# Designing a minibinder against LSm8

The starting design was an 88-residue minibinder that lay against the eukaryotic U6 snRNA-associated Sm-like protein LSm8.

Target sequence: MSQLMSYVDRRVSVIMNDGRLVVGTLRGLDQMTNIIMQACQERIFSEDDGVEVVNLGLYLIRGDNIAVVGLIDEEADKELDLDALRGEPLTPLTH

Starting binder sequence: ERRRFPGDFGSFVIFDPDDGRPAAVIDEDGPSVIRLSPAARRRLRRRLRQVLLVLPIWPAAAAAALWRALGGDDDEEDEEVLRRLRRR

Backbone model:
């Protein structure tokens, strides 16, 4: 049984080994910890522009690409002005 | 006040980047299990430093606990991140 089962139907952030950060509602997972997220959006950092949001909708993440899953504080997330945030593009988590 | 959260499952689940399996569960009280090499912890800290500071979408106490569990009190730079996380 995966520890992620308790996060089903909750909004989560997922930091992936390939450098992507996505936010969405966890809807399911399997024994390999592949996960299905609904209303998923990727959040992309940029030094020159605000955080870009790419809507992915229903999205599958392979278990071997997951680095961190975290429950979101939805009130804090709602208050963010993503257009005002700046950061370096995220890089892959490699050897 | 009652503190124990029924069904407490932590605020973060960390996967080992080397085998892709869950390695830790982190909540505001700290980690339950950590099976990460020092190198893996450093890689995660490098990635998470910016994410946790720039995009504060997690409870501050949970973010601080995550950072500390990854070894974020090993030197001055890491302690500065911890201080910033606790301020929010």
């Amino acid at each position: 049984m995966s520890q992620l089962m308790s996060y089903v139907d909750r909004r989560v952030s997922v930091i992936m080994n390939d450098g992507r950060l996505v936010v969405g509602t966890l809807r399911g997972l399997d024994q390999m910890t592949n996960i299905i997220m609904q209303a998923c959006q990727e959040r992309i950092f940029s030094e020159d522009d605000g955080v870009e949001v790419v809507n992915l909708g229903l999205y599958l993440i392979r278990g071997d690409n997951i680095a961190v899953v975290g429950l979101i504080d939805e009130e804090a997330d709602k208050e963010l002005d993503l257009d005002a945030l700046r950061g370096e593009p995220l890089t892959p988590l490699t050897h | 006040e009652r503190r124990r959260f029924p069904g407490d499952f932590g605020s973060f689940v960390i996967f080992d980047p080397d085998d892709g399996r869950p390695a830790a569960v982190i909540d505001e009280d700290g980690p339950s299990v950590i099976r990460l090499s020092p190198a893996a912890r450093r890689r995660l800290r490098r990635r998470l430093r910016q994410v946790l500071l720039v995009l504060p979408i997690w409870p501050a106490a949970a973010a601080a606990a995550l950072w500390r569990a990854l070894g974020g009190d090993d030197d001055e730079e890491d302690e500065e991140v911890l201080r910033r996380l606790r301020r929010r």

The binder's first strand paired with a target strand, with backbone hydrogen bonds from binder S11, V13 and F15 to target L71, V69 and A67. Its first helix, including R43, R47 and Q50, ran along the target's C-terminal tail. The following loop set binder L55 against target L21 and F45, I57 against I72 and D77, and W58 against S13 and G70.

All structures and outcomes described here were computed, and none was checked by experiment. Each variant carried two substitutions and was compared with the parent, the best design up to that point.

## Around the strand pairing and the target's tail

The first variant changed F to L at position 9 and I to H at position 57, and was predicted to bind worse. Binder L9 lost the phenylalanine's contact with target L71. H57 added hydrogen bonds to target S13, R43 and D77, while binder W58 lost its own to S13. The new polar contacts may not have repaid the cost of burying histidine, though either substitution could have been responsible.

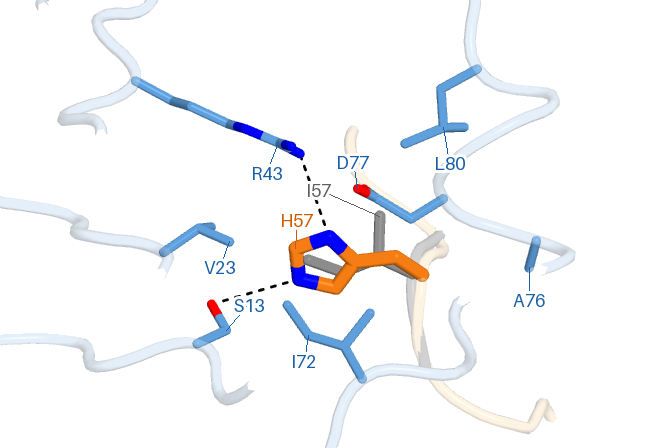
I to H at position 57 near target S13, R43, I72 and D77, with the old side chain gray, the new one orange and target residues blue. In every panel, a dashed line is a polar contact in that particular model; the text follows the consensus of the predictions, so the two can differ.

Changing S to F at position 11 and R to Q at position 47 left predicted binding about the same. Binder F11 lost the backbone hydrogen bond to target L71. Q47 kept the arginine's contacts with target L90, L93 and the T91 backbone, but not its bond to P92. Neither loss showed in the outcome.

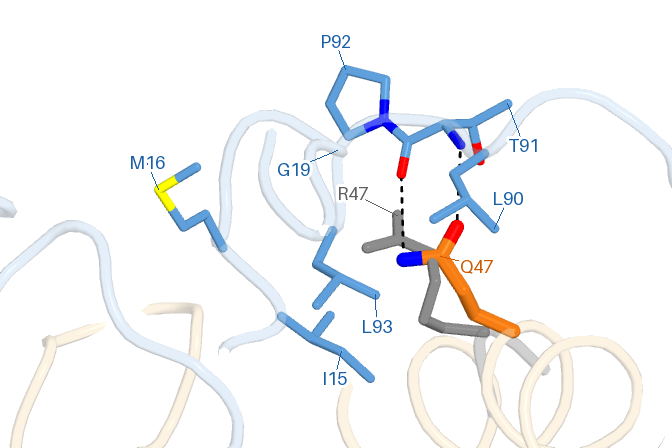
R to Q at position 47, with target L90, T91, P92 and L93.

With S to L at position 11 and Q to L at position 50, the design was predicted to bind worse. Binder L11 preserved the strand pairing. L50 reached target F45, but its hydrocarbon side chain could not replace the glutamine's hydrogen bond to the target E88 backbone, a possible cause of the decline.

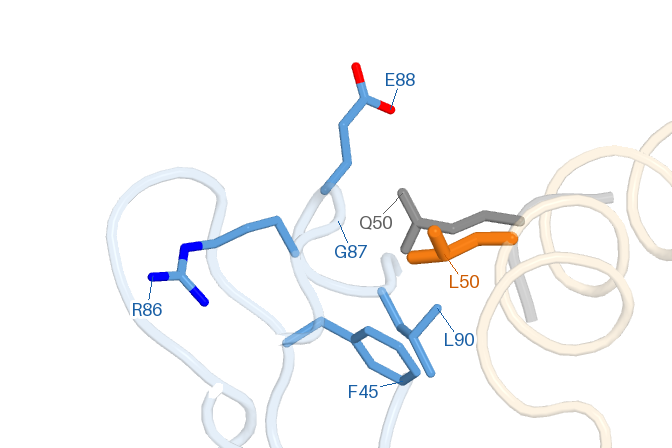
Q to L at position 50, with target F45, G87 and E88.

Substituting I to P at position 14 and V to H at position 25 made little predicted difference. Binder position 14 only grazed the target strand before and after, and H25 lost the valine's contact with target Q3. Both positions appeared peripheral.

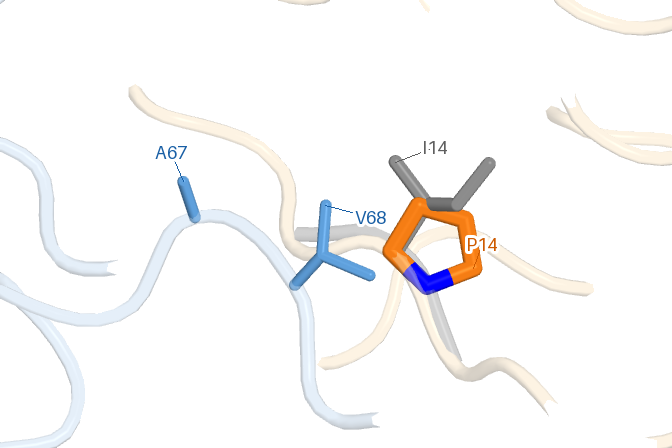
I to P at position 14, with target A67 and V68.

The next variant, F to V at position 9 and R to S at position 43, was predicted to bind about as well as the parent. Binder V9 traded target L71 for S6 and Y7. S43 still bonded to the target T94 backbone but gave up the packing against T94 and H95, which seemed dispensable.

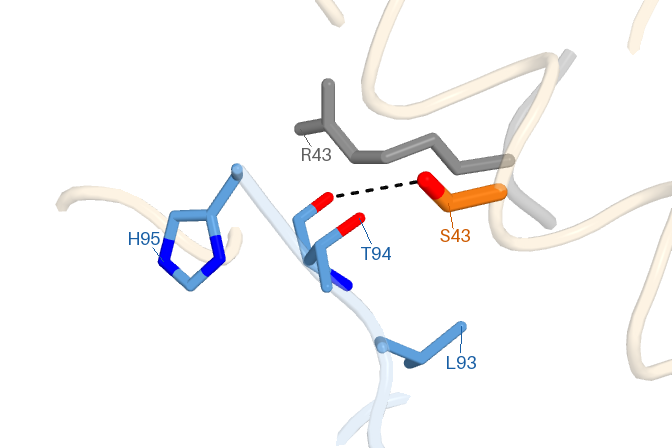
R to S at position 43, with target L93, T94 and H95.

Q to E at position 50, together with P to A at position 59, gave worse predicted binding. The binder shifted: E50 left target G87 and E88 for L93 and T94, and A59 lost the proline's contact with target D73. A carboxylate cannot donate a hydrogen bond as an amide does, and may have been unwelcome near the acidic target E88, but the shift obscured the cause.

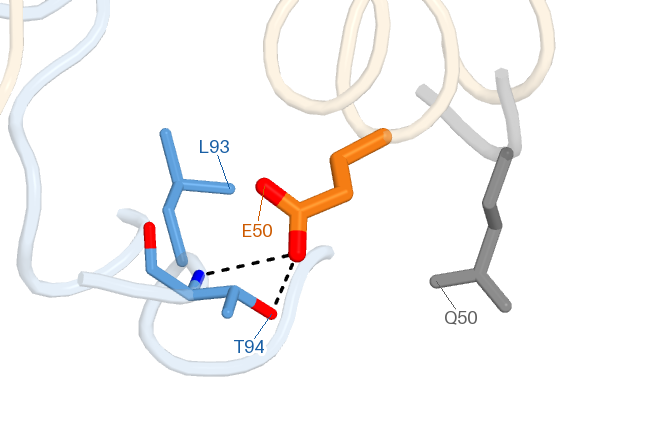
Q to E at position 50, with target L93 and T94 and the old binder overlaid on the new pose.

A variant with F to I at position 15 and L to F at position 55 was also predicted to bind worse. Binder I15 kept its backbone bond but lost side-chain packing with target L4 and A67. F55 spread onto target R43, L80, L82 and L85. The broader contact may have failed to offset the missing ring at 15, or may itself have been a poor fit.

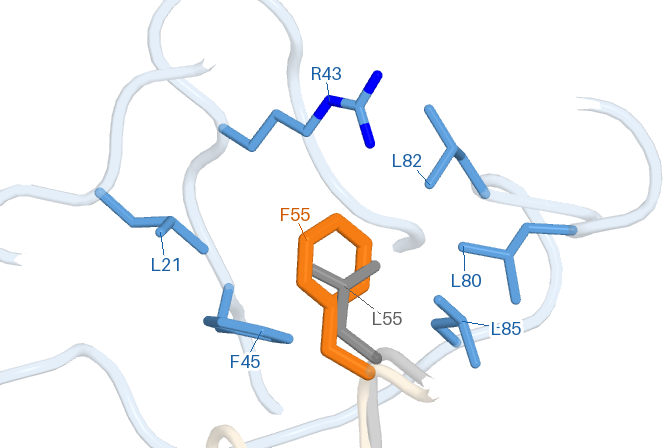
L to F at position 55, with target L21, R43, F45, L80, L82 and L85.

Predicted binding scarcely moved with F to L at position 9 and R to H at position 43. Binder L9 again left target L71, and H43 let go of target T94 and H95. Since L9 was tolerated here, H57 became the likelier source of the first variant's decline.

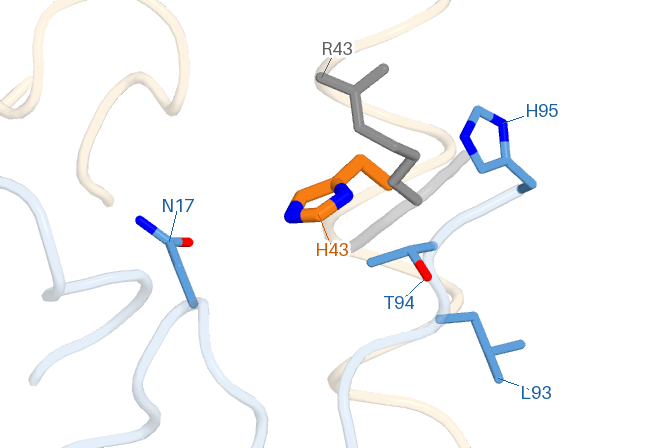
R to H at position 43, with target N17, L93, T94 and H95.

## The binder's helix and neighbouring positions

The variant combining R to Q at position 47 with V to I at position 54 was predicted to bind better and became the parent. Binder Q47 now lay against target I15 and L93 and hydrogen-bonded to the backbones of M16 and T91, bridging the target's core and tail. I54 touched target F45 as valine had, binder V51 moved from target L90 to F45, and binder L48 gained target I15. Q47 had brought no gain alongside F11, so the benefit may have come from I54 or from the combination.

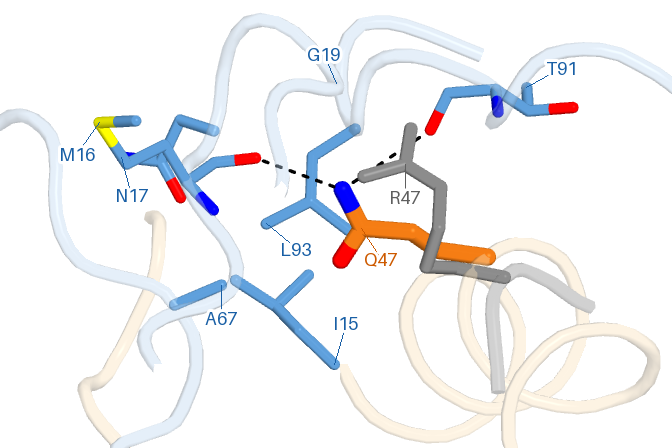
R to Q at position 47, with target I15, M16, T91 and L93.

From this parent, F to Y at position 12 and Q to I at position 47 led to worse predicted binding. Binder Y12 lost contact with target V68. I47 lay among target I15, L90 and L93 but formed no hydrogen bonds to M16 or T91, suggesting that a nonpolar side chain met only part of this site's needs.

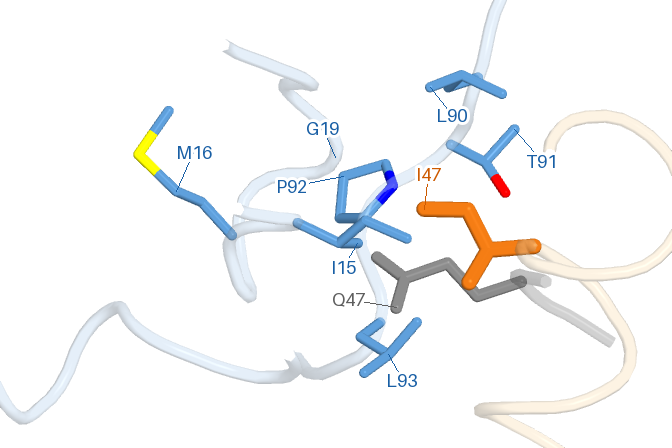
Q to I at position 47, with target I15, M16, L90, T91 and L93.

Introducing V to K at position 13 and L to E at position 55 produced a design predicted to bind far worse. Binder K13 kept the strand pairing but brought a charge against target L4 and Y7. E55 formed a salt bridge with target R43 while remaining against F45 and L80. Stripping water from charges on these largely nonpolar surfaces probably cost more than the salt bridge returned.

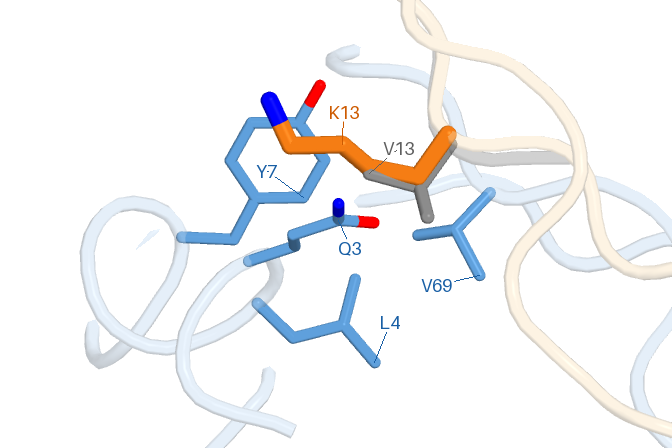
V to K at position 13, with target Q3, L4, Y7 and V69.

S to L at position 11 with Q to L at position 47 was predicted to bind worse. Binder L11 kept the backbone bond to target L71. L47 retained target I15 and L93 but, like isoleucine, lost the hydrogen bonds to M16 and T91. This again suggested a need for a polar tip, although L11 had also appeared in an earlier unfavorable variant.

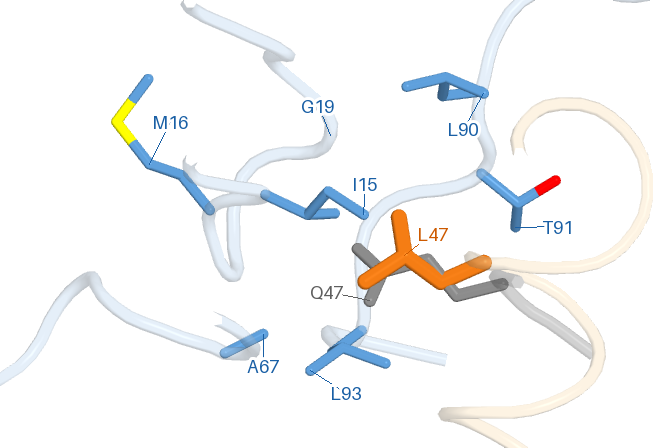
Q to L at position 47, with target I15, M16, T91 and L93.

Worse binding was predicted for R to V at position 43 with L to W at position 44. Binder V43 withdrew from target L93 and H95, while W44 reached target A67 and V68. Binder Q47 and L48 both lost target I15, and Q47 lost its bond to M16. Because position 43 had tolerated other changes, the bulky tryptophan had plausibly displaced its neighbours.

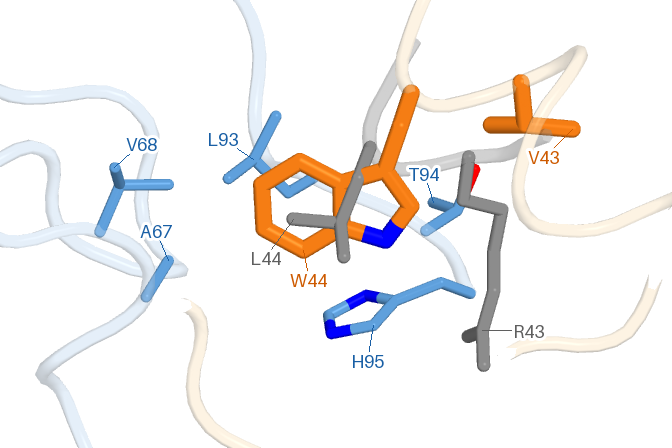
R to V at position 43 and L to W at position 44, with target A67, V68, L93, T94 and H95.

## The binder's loops

With I to V at position 14 and G to R at position 20, the design was predicted to bind better, and it replaced the parent. Binder V14 stayed marginal. Whereas glycine had only brushed target G63 and D64, R20 rested against D64 and hydrogen-bonded to its backbone. This new contact beside an acidic residue was the likelier benefit, though it was not tested alone.

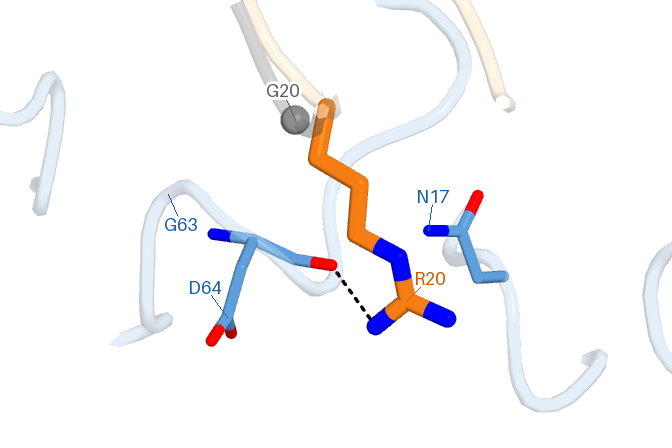
G to R at position 20, with target N17, G63 and D64.

Changing G to A at position 10 and W to E at position 58 gave far worse predicted binding. Binder A10 kept the backbone bond to target Y7. E58 gained a salt bridge with target R10 and a backbone bond to L71, but lost the tryptophan's hydrogen bond to S13 and its cover over S13 and G70. A flat ring can lie closely over such small residues, and glutamate was probably a poor replacement.

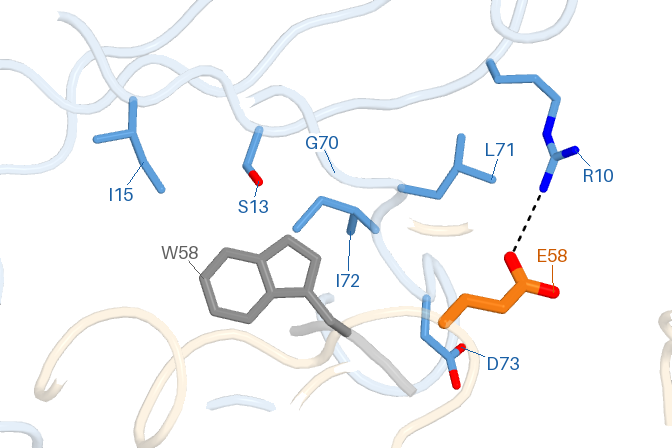
W to E at position 58, with target R10, S13, G70, L71 and D73.

When S to A at position 11 accompanied W to E at position 58, the variant was again predicted to bind far worse. Binder A11 preserved the strand pairing, while E58 abandoned target S13 and G70 for the acidic D73. The repeat with a different, mild companion pointed to position 58.

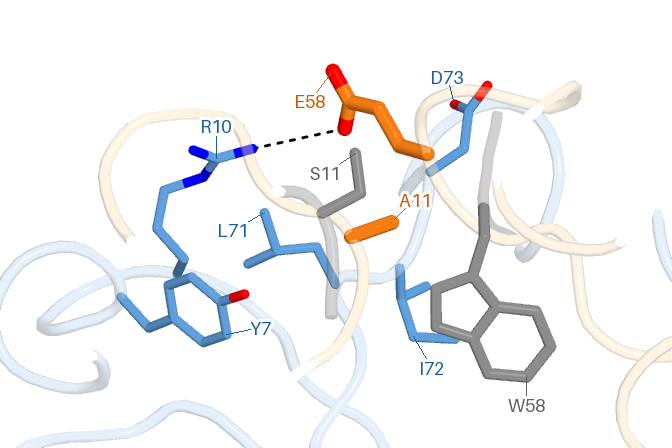
S to A at position 11 and W to E at position 58, with target Y7, R10, L71 and D73 and the old binder overlaid on the new pose.

L to T at position 55 with W to E at position 58 likewise yielded far worse predicted binding. Binder T55 lost the leucine's packing with target F45 and L80, and E58 sat close to the like charge of target D73. Every E58 variant had uncovered target S13 and G70, which made that loss the most consistent explanation.

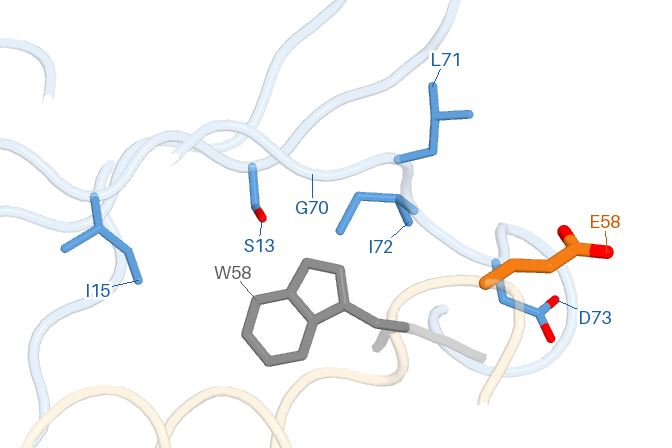
W to E at position 58, with target S13, G70, L71 and D73.

A design with P to D at position 17 and I to E at position 57 was predicted to bind far worse. Binder D17 exchanged target L93 for T94. E57 bonded to target S13 and formed a salt bridge with target R43, but lay near the negative D77. As with histidine, added polar contacts did not appear to replace isoleucine's nonpolar fit against target I72, though D17 may have contributed.

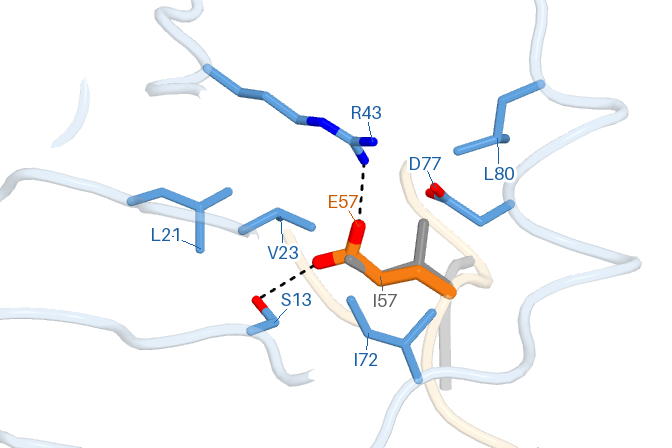
I to E at position 57, with target S13, R43, I72 and D77.

F to E at position 9 and A to D at position 39 left predicted binding essentially unchanged. Binder E9 gave up target S6, Y7 and L71, and position 39 made no lasting contact before or after. These charges were probably tolerated because they could stay in water.

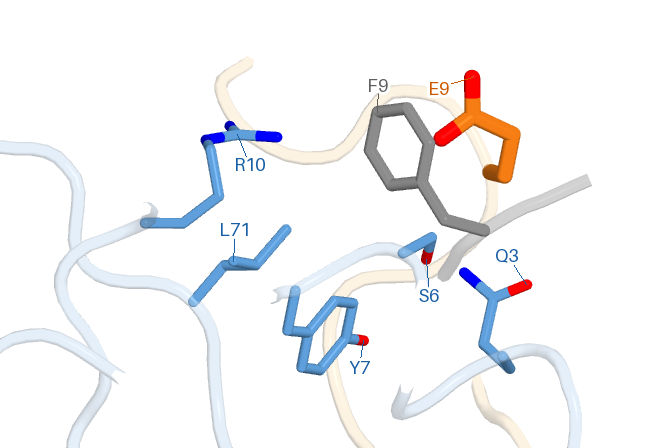
F to E at position 9, with target Q3, S6, Y7, R10 and L71.

## The interface as a whole

The best design carried I to V at position 14, G to R at position 20, R to Q at position 47 and V to I at position 54. It was predicted to bind far better than the starting design, and its interface was modelled with confidence.

Final binder sequence: ERRRFPGDFGSFVVFDPDDRRPAAVIDEDGPSVIRLSPAARRRLRRQLRQVLLILPIWPAAAAAALWRALGGDDDEEDEEVLRRLRRR

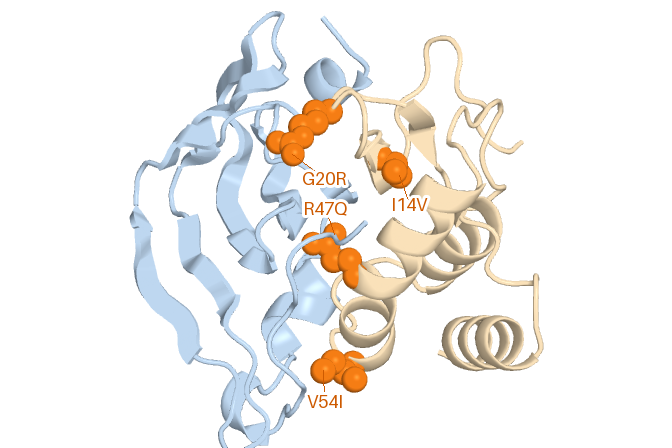
The final complex, with the target pale blue, the binder pale orange and side chains that differ from the start as orange spheres.

Because substitutions came in pairs, preferences at single positions remained inferences. The predictions favored a strand paired with target A67 to L71, carrying nonpolar side chains at binder positions 12, 13 and 15. In the loop after the helix, they favored leucine at 55 against target F45 and L80, isoleucine at 57 against I72, and above all tryptophan at 58 over S13 and G70.

Polar groups were favored where they could bond to the target's backbone: binder Q47 to M16 and T91, Q50 to E88, and R20 to D64. Isoleucine at binder position 54 suited target F45, while positions 9, 14, 25, 39 and 43 appeared permissive. The predictions argued against nonpolar replacements at binder positions 47 and 50, extra bulk at 44, and charges at 13, 55, 57 or 58, even when those charges formed salt bridges.